The target is a homeodomain phBC6A51-type domain-containing protein from Pseudomonadota.

Target sequence: MSDAIHRQGSVHSSDDRRIAAIQFVLLGSMRRTAEATGIPVRTLYDWQKTDWWETLVAQVRTEMEGEIDATLSKMIQLALAATMDRLENGDYVVTAKGEIVRKPVSARDVMAILAMAIDKRQVLRDAMATVPQQRLGNLADRLRELGEHKRNATSPV

Starting minibinder: MSKKNLKKFSKQEAKETAEIFFEGMGAFVKEAMKDPYQRAVVLMLFKKFVDAMKDRNGLNDDVKSIIRDFFKKHPGFEKEVKLLMGDDILDQ

All structures and binding changes here are a computer model's predictions, not measurements.

## Leucine at 28

What does F28L do in the binder's first helix? It gives a far better predicted binder, which becomes the parent for further replacements. Leucine keeps phenylalanine's contacts with target K74, M75 and L78 but leaves T71. Binder E23 and A27 now reach target A79 and L78, suggesting that the smaller side chain lets the helix settle.

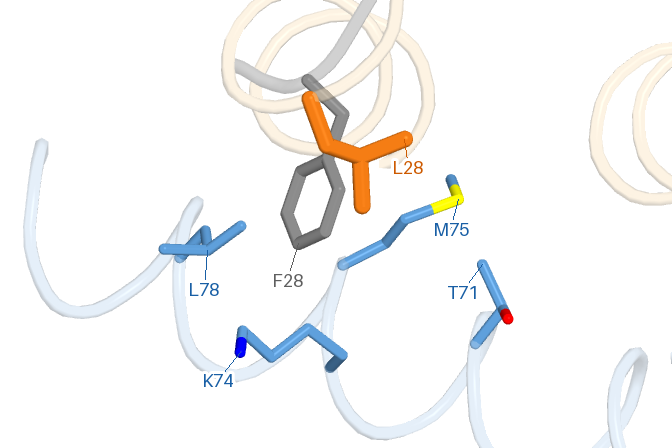
F28L beside target T71, K74, M75 and L78, with the old side chain gray, the new one orange and target residues blue. The close-ups each come from a single predicted structure, whose polar contacts are dashed; only those that persist from model to model count as bonds in the text.

## Positions 9 and 41

How do F9Y in a loop and V41A in helix 2 fare? The candidate ranks far worse, with no reliable placement on the target. The parent's F9 touches target V123, and its V41 rests against E67, I68 and T71. Alanine may leave a gap, though either replacement could be responsible.

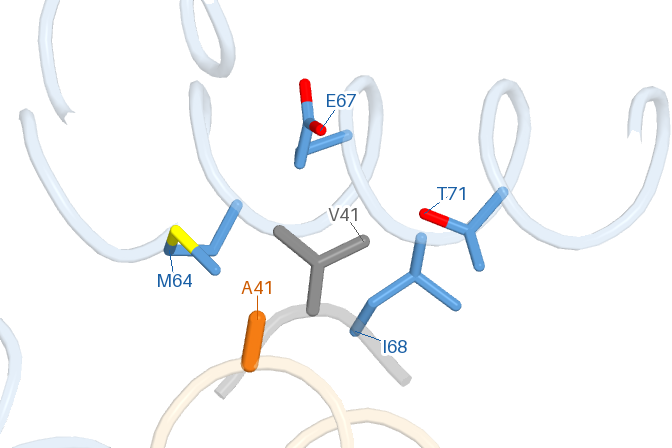
V41A with target M64, E67, I68 and T71.

## Positions 40 and 83

What about A40L in helix 2 with L83I in helix 4? The predicted loss is large, and the binding arrangement becomes uncertain. Binder A40 only grazes target I22, L26 and M64, while L83 makes a backbone hydrogen bond to R32. Leucine might crowd the first site, or isoleucine's branching disturb the second.

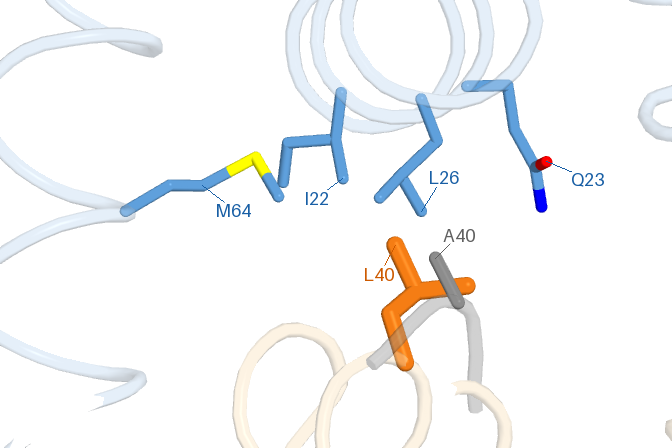
A40L near target I22, Q23, L26 and M64.

## Phenylalanines at 16 and 43

Do E16F and L43F help? They make a far poorer predicted binder that the model cannot dock with confidence. Binder E16 forms a salt bridge with target K120, which phenylalanine cannot do, and binder L43 lies against target L26. Lost charge and added bulk are both plausible causes.

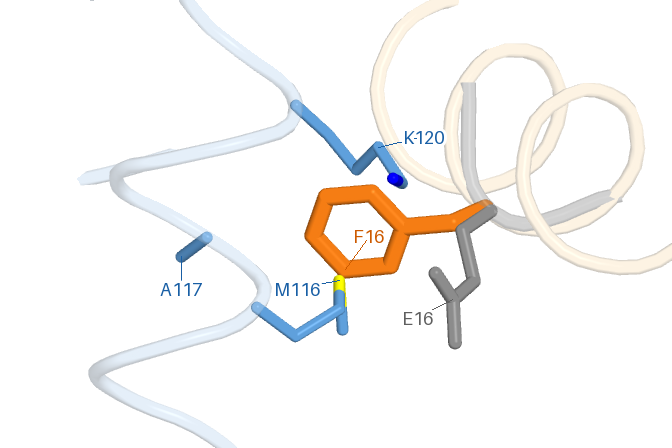
E16F, laid onto the parent's pose, with target M116, A117 and K120.

## Arginine at 48

Does K48R, in helix 2, make a difference? The ranking is about the same, so the parent stays. Lysine touches target M128 and hydrogen-bonds to its backbone, whereas arginine meets I68 and forms a salt bridge with E65. This looks like an even trade.

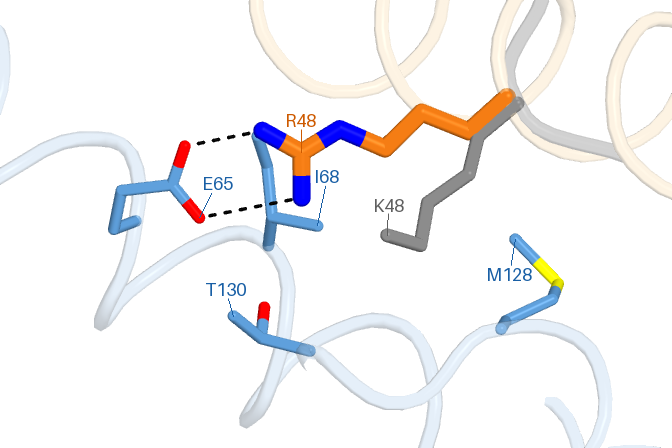
K48R among target E65, I68, M128 and T130.

## Positions 20 and 37

What happens with I20F and Y37V? This candidate ranks better and becomes the parent. Where isoleucine touches only target K120, phenylalanine also reaches I76, A79, L80, A117, R121 and L124, apparently filling a largely nonpolar pocket. Binder V37 keeps target I22 but gives up tyrosine's contacts with M64 and E67 and its hydrogen bond to the E63 backbone. The pocket is a tempting explanation, but neither replacement is tested alone.

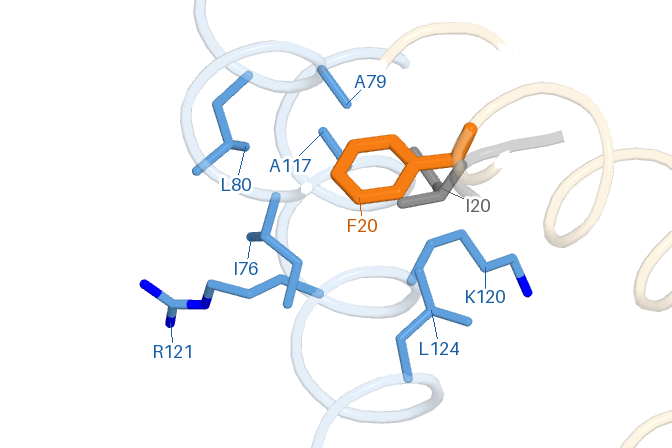
I20F with target I76, A79, L80, A117, K120, R121 and L124.

## Positions 40 and 84

How does A40N combine with L84I? The pair ranks far worse, and no dependable complex emerges. The parent's A40 touches target L26 and M64, greasy neighbors for a polar asparagine. Its L84 contacts target L26 and L27 and makes a backbone hydrogen bond to R32, an arrangement isoleucine may upset.

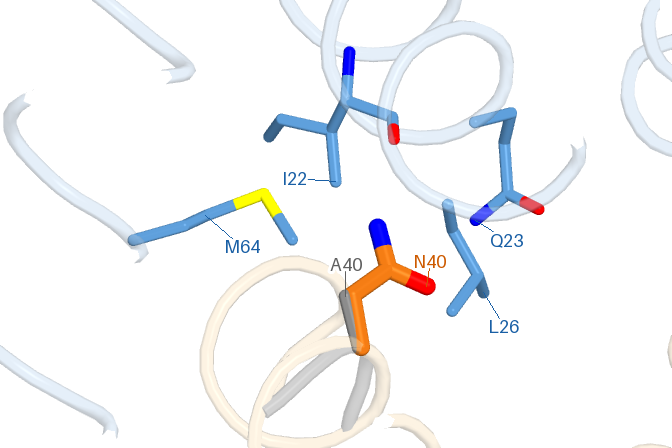
A40N, superimposed on the parent's pose, near target I22, Q23, L26 and M64.

## Positions 23 and 83

Where do E23W and L83H lead? To a large predicted loss. Tryptophan adds target L78 to glutamate's contacts with A79 and A82, and histidine keeps the backbone bond to target R32. However, binder F20, F21 and A27 lose target L80, M128 and L78, respectively, so the big ring may be displacing helix 1.

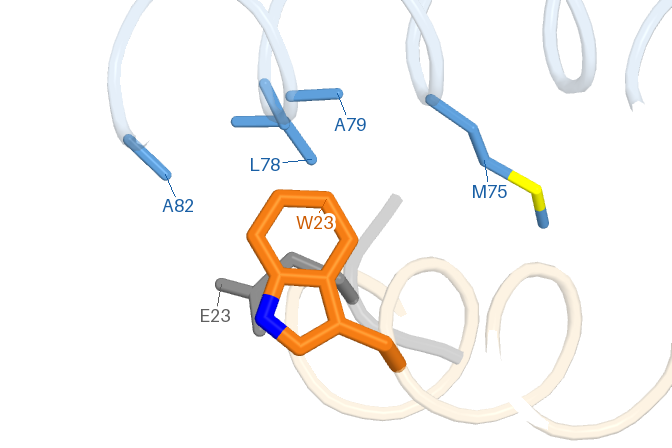
E23W beside target M75, L78, A79 and A82.

## Isoleucine at 24

Is there room for G24I? Apparently not, as the candidate ranks far worse. Isoleucine presses on target M75, L78 and A79, which glycine merely brushes. Helix 2 gains contacts too, but binder F9, E16 and F20 lose target V123, M116 and I76, respectively. Glycine probably allows a close approach that isoleucine blocks.

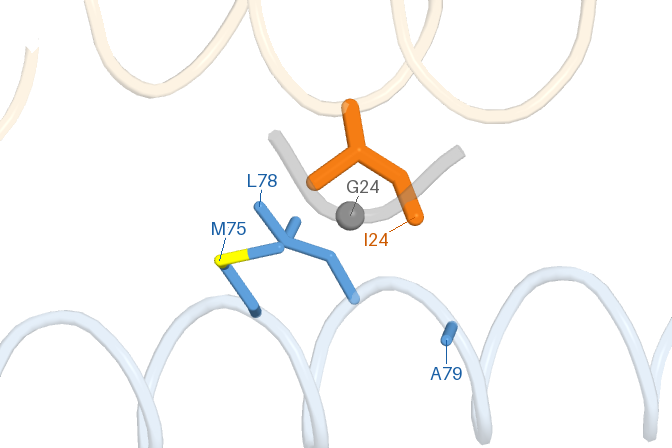
G24I facing target M75, L78 and A79.

## Positions 20 and 38

What comes of F20W with Q38R? The result is a far poorer predicted binder. Tryptophan gains a hydrogen bond to the backbone of target A79 but loses L80 and A117, perhaps because it fits the pocket less well. Binder R38 only skims target E67, while the original glutamine has no consistent partner.

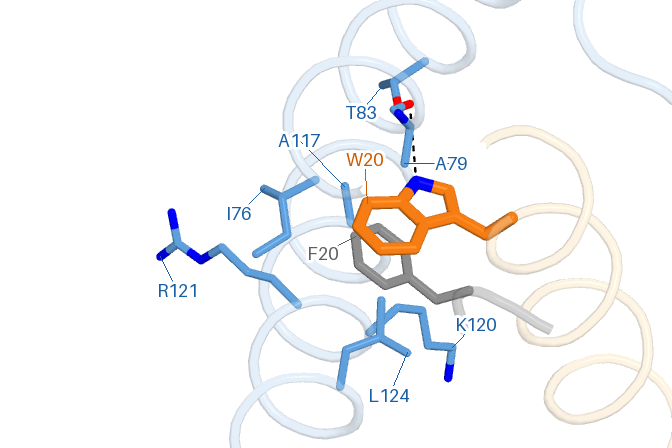
F20W with target I76, A79, A117, K120, R121 and L124.

## Positions 21 and 27

Can F21V and A27F usefully move a ring along helix 1? They bring a large predicted loss. Valine retains target L124 but loses M75 and M128, while the new phenylalanine adds target A82 to alanine's contact with L78. Binder F20 also leaves target I76. The new ring seems not to make up for the packing lost.

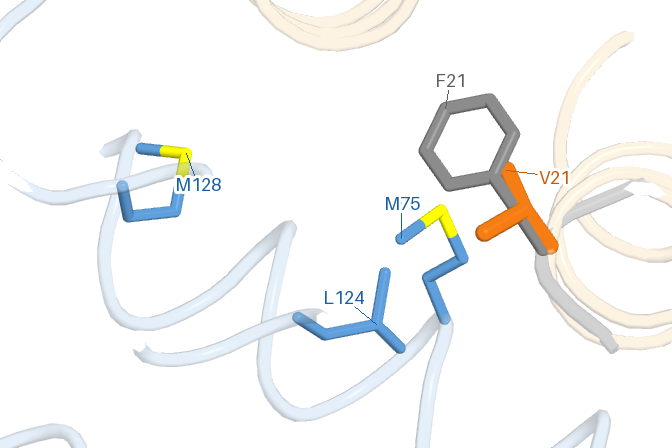
F21V near target M75, L124 and M128.

## Positions 5 and 20

How do N5K and F20L compare with the parent? They rank far worse. Binder position 5, in a loop, has no lasting target contact either way. Leucine at 20 holds only target A79 and K120, making an underfilled pocket the likelier cause.

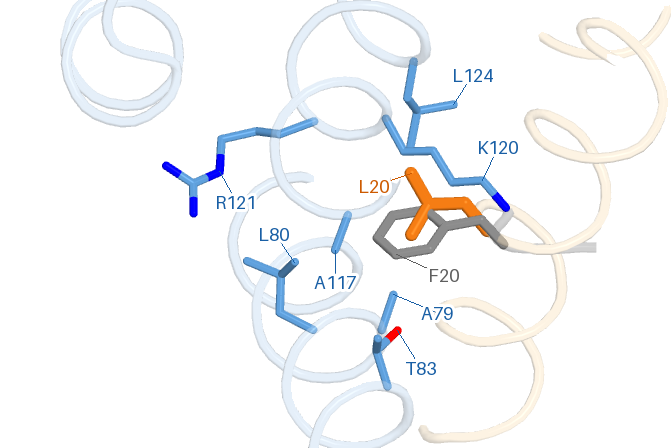
F20L with target A79, L80, A117, K120, R121 and L124.

## Leucines at 20 and 44

What if F20L comes with M44L instead? The predicted loss is again large, this time without a trustworthy binding position. Besides removing the pocket's ring, the candidate swaps a flexible methionine that spans target L26, M64 and I68 for a shorter, branched residue. Their separate costs are unknown.

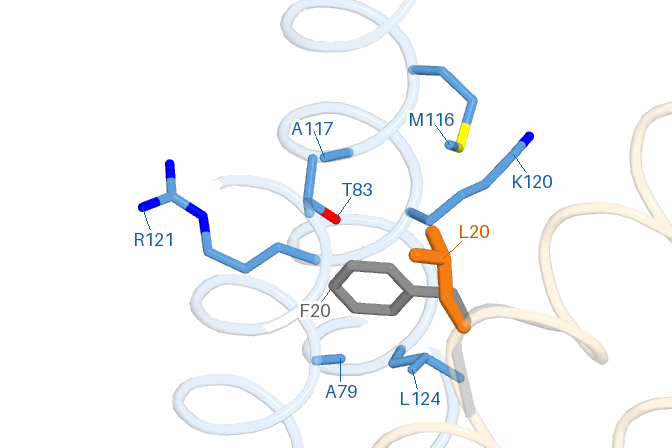
F20L, overlaid on the parent's pose, with target A79, A117, K120, R121 and L124.

## Positions 37 and 48

What does V37M do alongside K48R? Together they make a better predicted binder, the new parent. Methionine adds target M64 to valine's contacts with I22 and E63. Arginine keeps target I68 and M128, adding a salt bridge with E65 and hydrogen bonds to T130 and the M128 backbone. K48R alone is neutral in an earlier parent, so the gain may reflect methionine, arginine's new setting, or both.

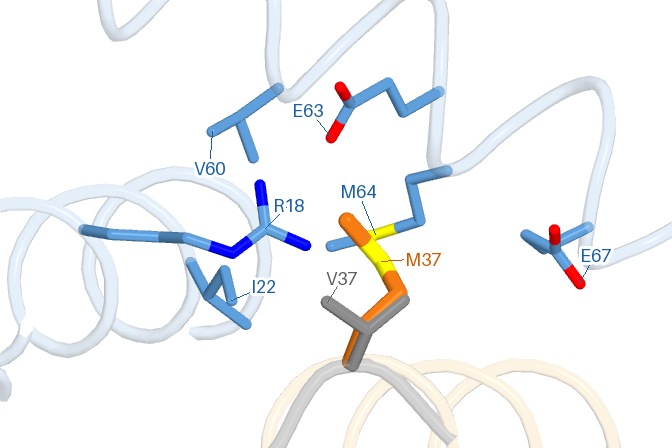
V37M among target R18, I22, V60, E63, M64 and E67.

## Methionine at 23

Does E23M shift the ranking? It is essentially unchanged, and the parent keeps glutamate. Methionine preserves the contacts with target A79 and A82 but drops the salt bridge with R86, suggesting that this charge pair is dispensable.

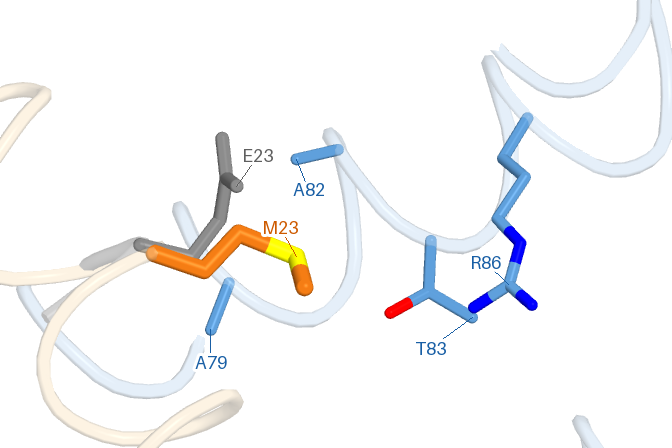
E23M beside target A79, A82, T83 and R86.

## Arginine at 21

How does F21R fare? It ranks worse. Arginine holds target M75 but loses L124 and M128, and the binder's neighboring F20 loses target A117 and R121. A charged side chain seems ill suited to this nonpolar patch.

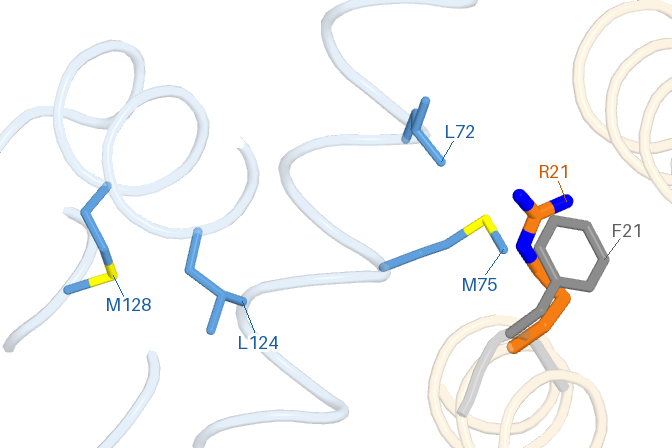
F21R with target L72, M75, L124 and M128.

## What the target wants

The best design carries I20F, F28L, Y37M (by way of valine) and K48R, and is a far better predicted binder than the start.

Its sequence: MSKKNLKKFSKQEAKETAEFFFEGMGALVKEAMKDPMQRAVVLMLFKRFVDAMKDRNGLNDDVKSIIRDFFKKHPGFEKEVKLLMGDDILDQ

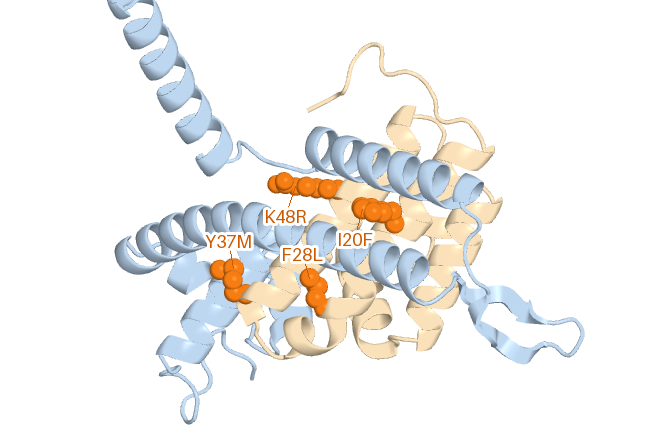
The final complex, with the target pale blue, the binder pale orange and side chains that differ from the start as orange spheres.

On binder helix 1, the predictions favor carefully sized nonpolar residues: phenylalanine at 20 between target A79 and K120, phenylalanine at 21 against M75, L124 and M128, glycine at 24, and leucine at 28 against M75 and L78.

On helix 2, they favor methionine at 37 together with arginine at 48, which reaches target E65. Binder A40, V41, L43 and M44 supply nonpolar packing around target L26 and I68. Elsewhere, binder E16 pairs with target K120, and binder L83 and L84 make backbone bonds to target R32. Keeping these looks prudent, though the evidence comes from paired replacements.

The predictions disfavor bulk at 24, charge at 21, and the combinations that shrink 21, resize 20 or put tryptophan at 23. A new contact is worth weighing against whatever its neighbors lose.